Edits to an antibody Fv modelled against a bacterial SgcJ/EcaC family oxidoreductase

The surface covered by the binder on this bacterial SgcJ/EcaC family oxidoreductase comprised two helical stretches bearing nonpolar side chains and a neighbouring loop carrying an aspartate. All structures and binding outcomes described here were predicted by computer, and none was measured.

Target sequence: MSANTDLVDAFVEAWAAKDVERIMGFFAPDAVYTNMPIDPPNEGLEAIRKTIEGFVGMAQRIEFVVKHTTENANGVVMNERIDRFLVGDKWAEAPVMGVFEIEGGRIKAWRDYFDLAAFQASMA

Starting Fv: VH: QVQLVQSGAEVKKPGASVKVSCKASGFTFNSSLIHWVRQAPGQRLEWMGWILILLGVTIYDAKFQGRVTITRDTSASTAYMELSSLRSEDTAVYYCARLGKDTNGLDVWGQGTLVTVSS VL: DIVMTQSPDSLAVSLGERATINCKSSQSVYSSNQGVNFLAWYQQKPGQPPKLLIYWASTRASGVPDRFSGSGSGTDFTLTISSLQAEDVAVYYCKQSLSNPTFGGGTKVEIK

Computed backbone of the complex, before any changes:
Amino acid sequence: MSANTDLVDAFVEAWAAKDVERIMGFFAPDAVYTNMPIDPPNEGLEAIRKTIEGFVGMAQRIEFVVKHTTENANGVVMNERIDRFLVGDKWAEAPVMGVFEIEGGRIKAWRDYFDLAAFQASMA
Amino acid sequence: QVQLVQSGAEVKKPGASVKVSCKASGFTFNSSLIHWVRQAPGQRLEWMGWILILLGVTIYDAKFQGRVTITRDTSASTAYMELSSLRSEDTAVYYCARLGKDTNGLDVWGQGTLVTVSS
Amino acid sequence: DIVMTQSPDSLAVSLGERATINCKSSQSVYSSNQGVNFLAWYQQKPGQPPKLLIYWASTRASGVPDRFSGSGSGTDFTLTISSLQAEDVAVYYCKQSLSNPTFGGGTKVEIK
């Protein structure tokens, strides 16, 4: 366990708590959060907050089920997850691969790689 | 106040397409699920599909698969429904409606948009 | 698709009397995972969009008068208006949302 993997684990827990202010506290002021299938990237805290509020607001419950976590020699954390959102009393879910670039104990860049069609199929 | 305001009535010829807009105000659009439902004269309500606004993910009823496209513009707080290859039986009032997060019911409805398909 | 069948097609009721509307689904709309029936009732007046009255079979939506009540579970559901008012003249629809939503055929309620 490293400081960077501990930070990402705490970040996942903040999402499970649906705590917008706690989630926002993990980001550097100039962070970029990208959902890779969705344009444009969320650059800076204002855009990031809008997207976080969107996810937290749409879901009754949020479960990021982490399967594997690794960190490279440069301190970049990567995790394999199933992201699950309870929406309108039904679970929507998809596999996600996350990449976290961390500077000074805060997330500088977060990229989530996933297929939007997987969410669509889970809701059908 | 919480509302959905739709674009005005349309008259179309068979084979054309129509795109109806649905502008949200008074609630967080980005967190919303928007349904599209139509009602032909004297007929029951018929569900067409829905969109999860944040992700742009859509589900369509099989009857409309291939002819309907539901989209959104989050910067304009607006959802759209486009129906192509129009036929006379597509003459109906088209509604957008928000799914209530805590109710699992359509708790906010647009005023409706009459689309008339005639030669 | 889950077929929703309403009865009667129309109903005439004297002011202040009870109106009873039935809705039957072709299969259960109960979710064991959520512990609720995915059944809602809507009121539609001429020239207006539908208005949500009841969700989860029996829970009144905000601002809906308490003369409206829903009951039933599984496949058989009832909307009751305990004392019909003039403003209750409308068509009433049930809807299931356990799967892709489907609506009943509607019940027109009129003053007798």
């Amino acid at each position: 366990m490293s400081a960077n993997t501990d930070l990402v684990d705490a970040f996942v827990e903040a999402w499970a708590a649906k705590d917008v202010e706690r989630i926002m506290g993990f980001f550097a002021p100039d962070a970029v959060y990208t959902n890779m299938p969705i344009d444009p990237p969320n650059e800076g805290l204002e855009a990031i907050r809008k997207t976080i509020e969107g996810f937290v607001g749409m879901a009754q419950r949020i479960e990021f089920v982490v399967k594997h976590t690794t960190e490279n020699a440069n301190g970049v954390v990567m995790n394999e997850r199933i992201d699950r959102f309870l929406v309108g009393d039904k679970w929507a879910e998809a596999p996600v691969m996350g990449v976290f670039e961390i500077e000074g104990g805060r997330i500088k860049a977060w990229r989530d790689y996933f297929d939007l069609a997987a969410f669509q199929a889970s809701m059908a | 106040q919480v509302q959905l305001v739709q674009s005005g009535a349309e008259v179309k010829k068979p084979g054309a397409s129509v795109k109806v807009s649905c502008k949200a105000s008074g609630f967080t659009f980005n967190s919303s699920l928007i349904h599209w439902v139509r009602q032909a004269p004297g007929q029951r309500l018929e569900w067409m599909g829905w969109i999860l606004i944040l992700l742009g993910v859509t589900i369509y009823d099989a009857k409309f698969q291939g002819r309907v496209t539901i989209t959104r513009d989050t910067s304009a707080s607006t959802a759209y429904m486009e129906l192509s290859s129009l036929r006379s039986e597509d003459t109906a009032v088209y509604y957008c409606a928000r799914l209530g997060k805590d109710t699992n019911g359509l708790d906010v409805w647009g005023q409706g948009t009459l689309v008339t398909v005639s030669s | 698709d889950i077929v929703m069948t309403q009865s009667p097609d129309s109903l005439a009721v004297s002011l202040g009397e009870r109106a009873t509307i039935n809705c039957k689904s072709s299969q259960s709309v109960y979710s064991s995972n959520q512990g609720v029936n995915f059944l809602a009732w809507y009121q539609q007046k001429p020239g207006q969009p539908p208005k949500l009255l009841i969700y989860w079979a029996s829970t009144r939506a905000s601002g809906v008068p308490d003369r409206f009540s829903g009951s039933g579970s599984g496949t058989d559901f009832t909307l009751t208006i305990s004392s019909l008012q003039a403003e209750d003249v409308a068509v009433y629809y049930c809807k299931q949302s356990l799967s892709n939503p489907t609506f009943g055929g509607g019940t027109k309620v009129e003053i007798k």

Residues were numbered sequentially along each chain, without an antibody numbering scheme. In the starting design, which served as the initial lead, heavy-chain CDR-H2 lay across target F55, M58, L116, F119 and M123, while the light chain met the loop around target D89.

The first mutant combined heavy-chain L52->N, L54->F and N104->G, and ranked lower than the starting design. Heavy-chain L52 had packed against target M58, which the polar asparagine only grazed. Heavy-chain F54 reached target T51 but left M58, and the glycine gave up the contact with target D89. Hydrogen bonds from heavy-chain S31 and T58 also disappeared. Poorer packing around M58 may have contributed, although no edit was isolated.

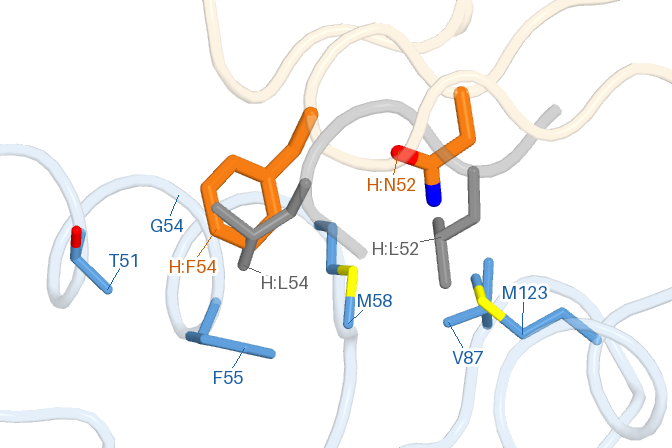
Heavy-chain L54->F and L52->N near target F55, M58 and M123, with old side chains in gray, new ones in orange and target residues in blue. Here and below, any dashes link polar atoms that lie close in one sampled model; a bond that most other predictions lack is treated as absent in the text.

With heavy-chain L54->I alone, predicted affinity was higher. Isoleucine covered the same target residues as leucine: G54, F55 and M58. Elsewhere, heavy-chain I59 gained packing on target M123, light-chain N33 met target L86, and light-chain S31 formed a hydrogen bond to target D89, while heavy-chain S31 lost its hydrogen bonds and its contact with M58. Branching closer to the backbone may have seated the Fv more favourably. This mutant became the current lead.

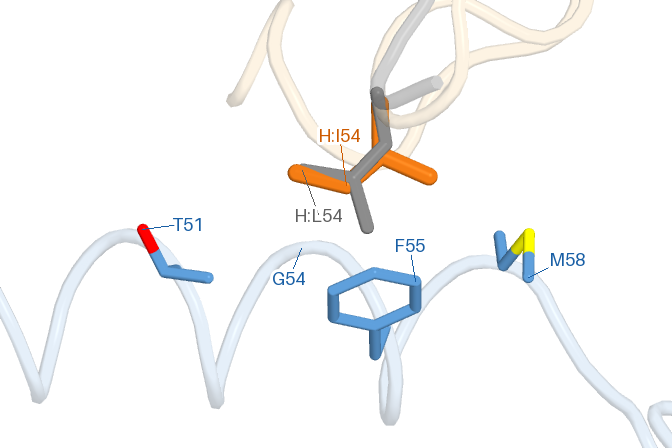
Heavy-chain L54->I beside target T51, G54, F55 and M58.

Heavy-chain K101->V made computed binding go down. In the current lead the lysine only brushed target G57 and Q60, as did the valine, so local contacts did not explain the result. A hydrogen bond between light-chain N33 and target D89 was lost, suggesting an indirect effect.

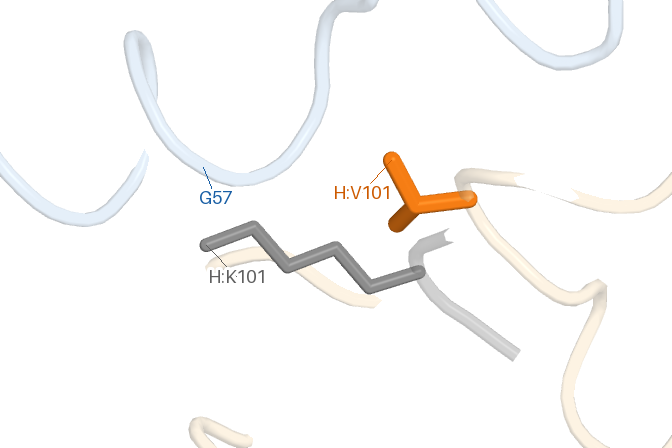
Heavy-chain K101->V beside target G57.

A mutant carrying heavy-chain T28->I, S31->A and L99->Q came out ahead in the prediction. Alanine kept the serine's packing against target G54 and G57, where the lack of side chains plausibly suited a small nonpolar partner. Heavy-chain positions 28 and 99, previously without stable contacts, now lightly touched target E53 and G88, respectively. Heavy-chain L52 gained packing on target V87, and heavy-chain K101 settled against target G57, though near the like charge of target K18. The gain could not be assigned to one edit, and all three were carried forward in the current lead.

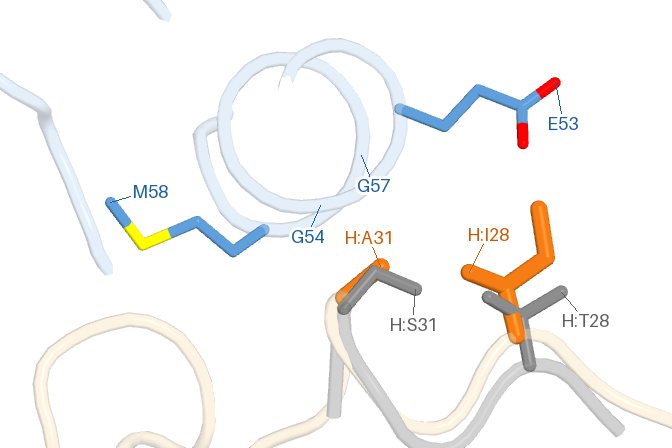
Heavy-chain S31->A and T28->I near target E53, G54, G57 and M58.

Combining heavy-chain K101->V and L106->F with light-chain A61->Q left predicted affinity about the same. The lysine had packed against target G57 and Q60 and made a backbone hydrogen bond to Q60, whereas valine rested on target A59. The other two positions had no persistent contact before or after. Relief of repulsion from target K18 may have offset the lost contacts. The current lead was kept.

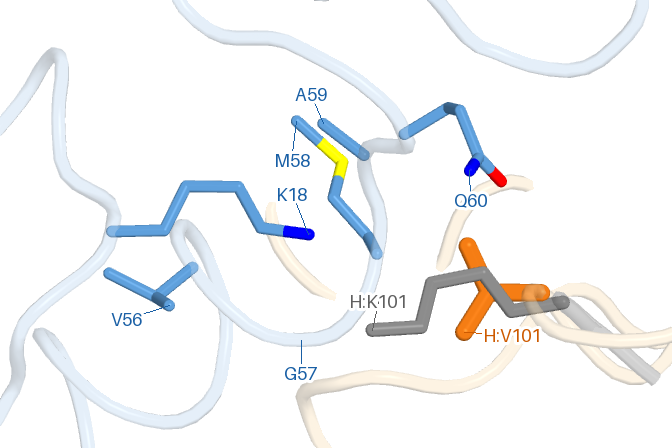
Heavy-chain K101->V among target K18, G57, A59 and Q60.

Light-chain L98->I ranked about level with the current lead and was not adopted. Both isomers packed against target D89, so this contact seemed indifferent to where the side chain branched.

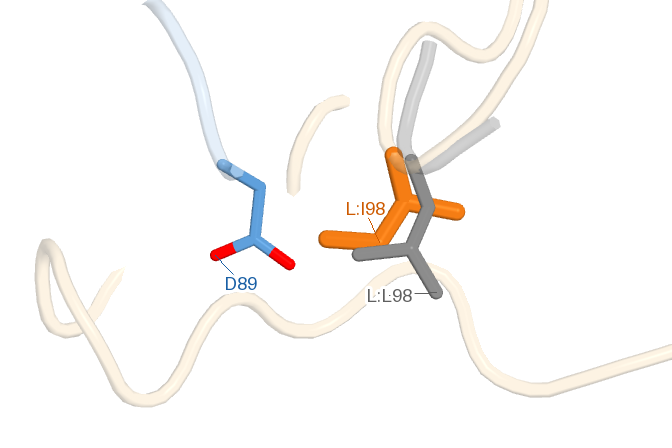
Light-chain L98->I beside target D89.

The light-chain Q34->L mutant was expected to be a much weaker binder. Glutamine had lain against target Q60 and hydrogen-bonded to the backbone of target G88. Leucine, whose side chain cannot form that bond, instead met target M36 in a shifted pose. Heavy-chain contacts with target V87 and F119 were lost, along with the bond from light-chain N33 to target D89. The amide therefore appeared to help position the whole Fv.

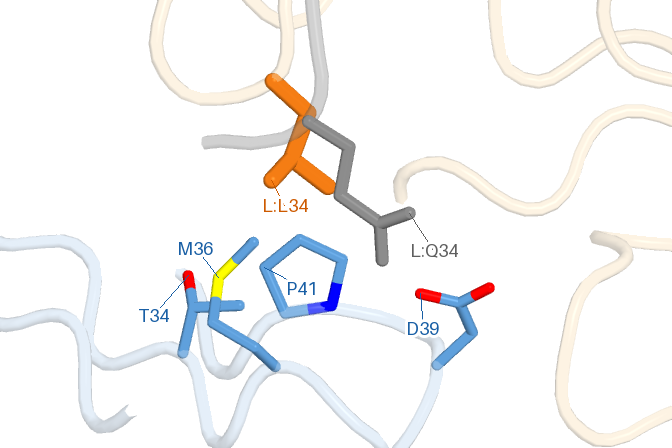
Light-chain Q34->L near target T34, M36, D39 and P41, with the old binder laid onto the new pose.

With light-chain Q34->F, computed binding went down sharply. The ring packed against target Q60 and G88 but offered no hydrogen bond. Light-chain F38 lost target G88 and heavy-chain L52 lost target V87, and new heavy-chain packing on target M123 and A124 did not compensate. Together with the leucine result, this suggested that nonpolar bulk could not replace the glutamine's polar contact.

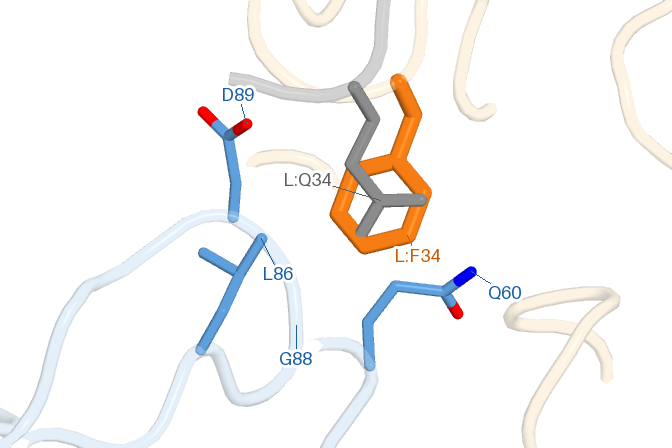
Light-chain Q34->F beside target Q60, L86, G88 and D89.

Heavy-chain I54->L, V57->P and I59->T together came out behind in the prediction. Leucine and proline kept their predecessors' contacts, and heavy-chain L55 gained target M58, but threonine scarcely reached target M123, against which isoleucine had packed. Thinner nonpolar cover of that methionine and reversal of the earlier favourable edit at heavy-chain position 54 were both plausible causes, as was the backbone constraint of proline.

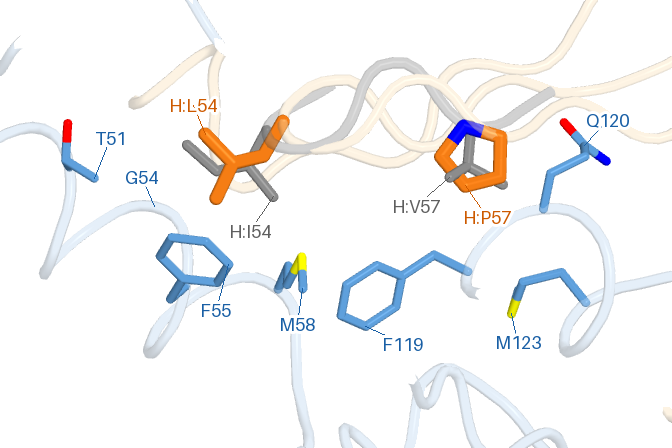
Heavy-chain I54->L and V57->P near target F55, M58, F119, Q120 and M123.

For heavy-chain N30->I and T58->R with light-chain F38->Y, predicted affinity was lower. Heavy-chain position 30 remained marginal, and position 58 kept its backbone hydrogen bond to target Q120. Tyrosine preserved the phenylalanine's packing on target G88 and D89 and added a hydrogen bond to the G88 backbone, but light-chain Q34 lost its own bond there. The hydroxyl may have displaced the glutamine, although the other edits could also have mattered.

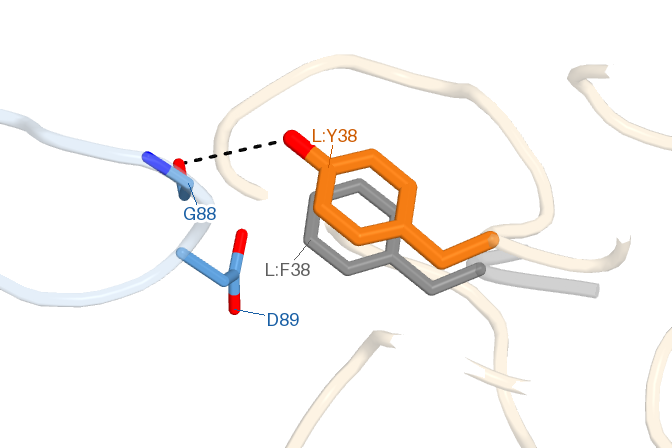
Light-chain F38->Y beside target G88 and D89.

Light-chain F38->I, made alone, ranked far lower. The phenyl ring had rested on target G88 and D89, whereas isoleucine made no lasting contact. Light-chain N33 and Q34 also lost their hydrogen bonds to the backbone of that loop. The shorter, branched side chain probably could not reach the loop or support its neighbours there.

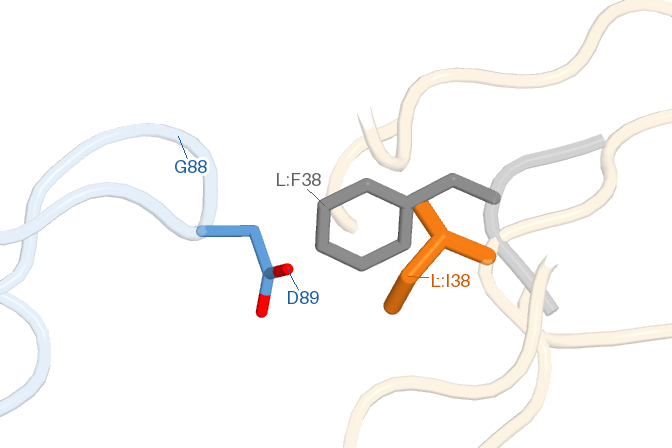
Light-chain F38->I beside target G88 and D89.

Heavy-chain N30->A and V57->L with light-chain F38->M gave much lower predicted affinity. Alanine stayed peripheral, and leucine retained the valine's contacts with target F119, Q120 and M123. Methionine, however, left target G88 and only skimmed D89, and light-chain N33 lost its bond to the D89 backbone. Loss of the flat ring was the likeliest explanation, though it was not isolated here.

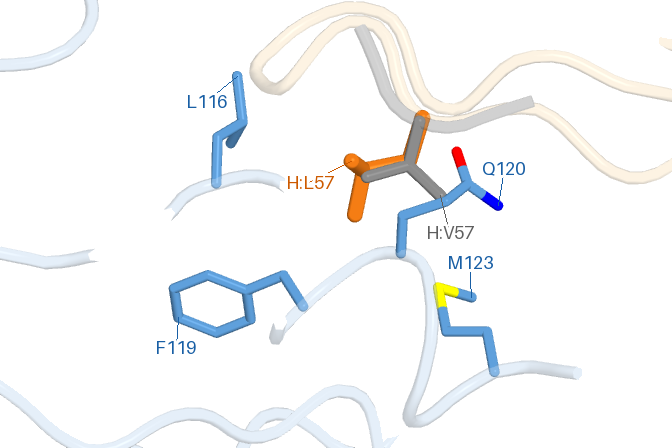
Heavy-chain V57->L near target L116, F119, Q120 and M123.

The mutant with heavy-chain I28->N and light-chain F38->L and L98->I was expected to be a weaker binder. Light-chain L38 kept packing on target D89 but not G88, light-chain I98 only grazed D89, and heavy-chain N28 stayed at the margin. Light-chain Q34 gained a hydrogen bond to D89. Heavy-chain A31 lost target G57, while heavy-chain K101 moved away from target K18 and lost its bond to target Q60. Partial retention of the loop contact might explain why the drop was smaller than with isoleucine or methionine at light-chain position 38.

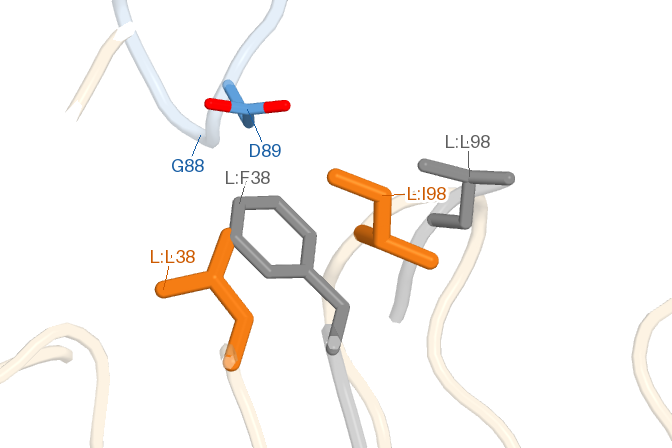
Light-chain F38->L and L98->I beside target G88 and D89.

Heavy-chain I54->L with light-chain F38->H and L98->I came out far behind in the prediction. The replaced residues had packed on the helix around target F55 and the loop around target D89, but the mutant could not be placed reliably on the target, so its contacts offered no explanation.

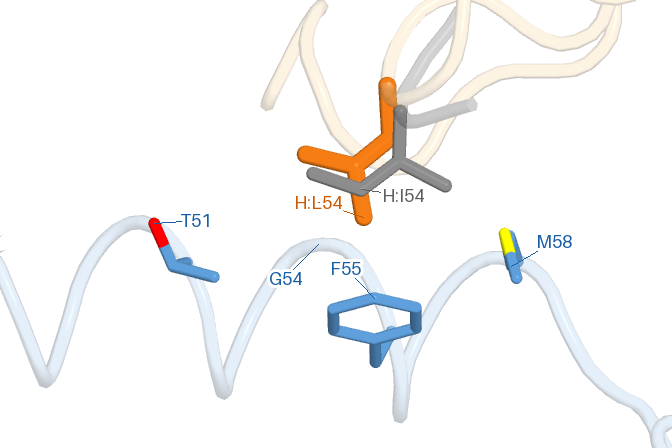
Heavy-chain I54->L with target T51, G54, F55 and M58.

The best design overall carried heavy-chain T28->I, S31->A, L54->I and L99->Q, with the light chain unchanged. It ranked far higher than the starting design, and its interface was predicted with confidence.

Final Fv: VH: QVQLVQSGAEVKKPGASVKVSCKASGFIFNASLIHWVRQAPGQRLEWMGWILIILGVTIYDAKFQGRVTITRDTSASTAYMELSSLRSEDTAVYYCARQGKDTNGLDVWGQGTLVTVSS VL: DIVMTQSPDSLAVSLGERATINCKSSQSVYSSNQGVNFLAWYQQKPGQPPKLLIYWASTRASGVPDRFSGSGSGTDFTLTISSLQAEDVAVYYCKQSLSNPTFGGGTKVEIK

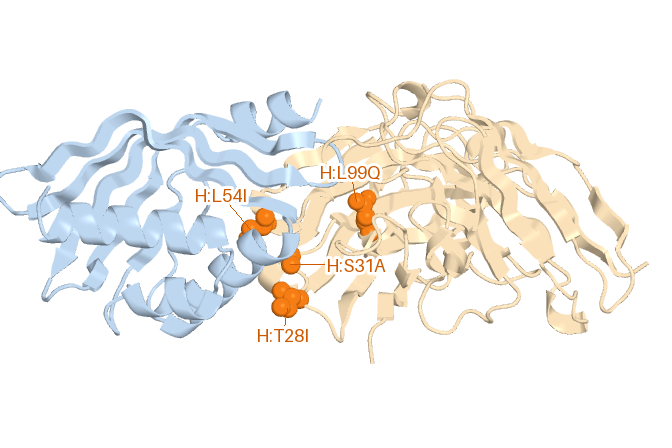
The whole final complex, with the target in pale blue, the binder in pale orange and side chains that differ from the start as orange spheres.

Overall, the predictions favoured a nonpolar heavy-chain surface of W50, L52, I54, L55, V57 and I59 over target F55, M58, L116, F119 and M123. Isoleucine was preferred to leucine at heavy-chain position 54, and the small heavy-chain A31 fitted against target G54 and G57. Mutants that included polar residues at heavy-chain positions 52 or 59 ranked lower, although other edits accompanied them.

At the target G88 and D89 loop, the predictions favoured hydrogen-bonding side chains at light-chain S31, N33 and Q34, backed by phenylalanine at light-chain position 38, with leucine or isoleucine tolerated at light-chain position 98. The clearest changes to avoid were nonpolar replacements for light-chain Q34 and removal of the light-chain F38 ring. Every mutant that altered F38, even to tyrosine, had lower predicted affinity, though only isoleucine was tested alone.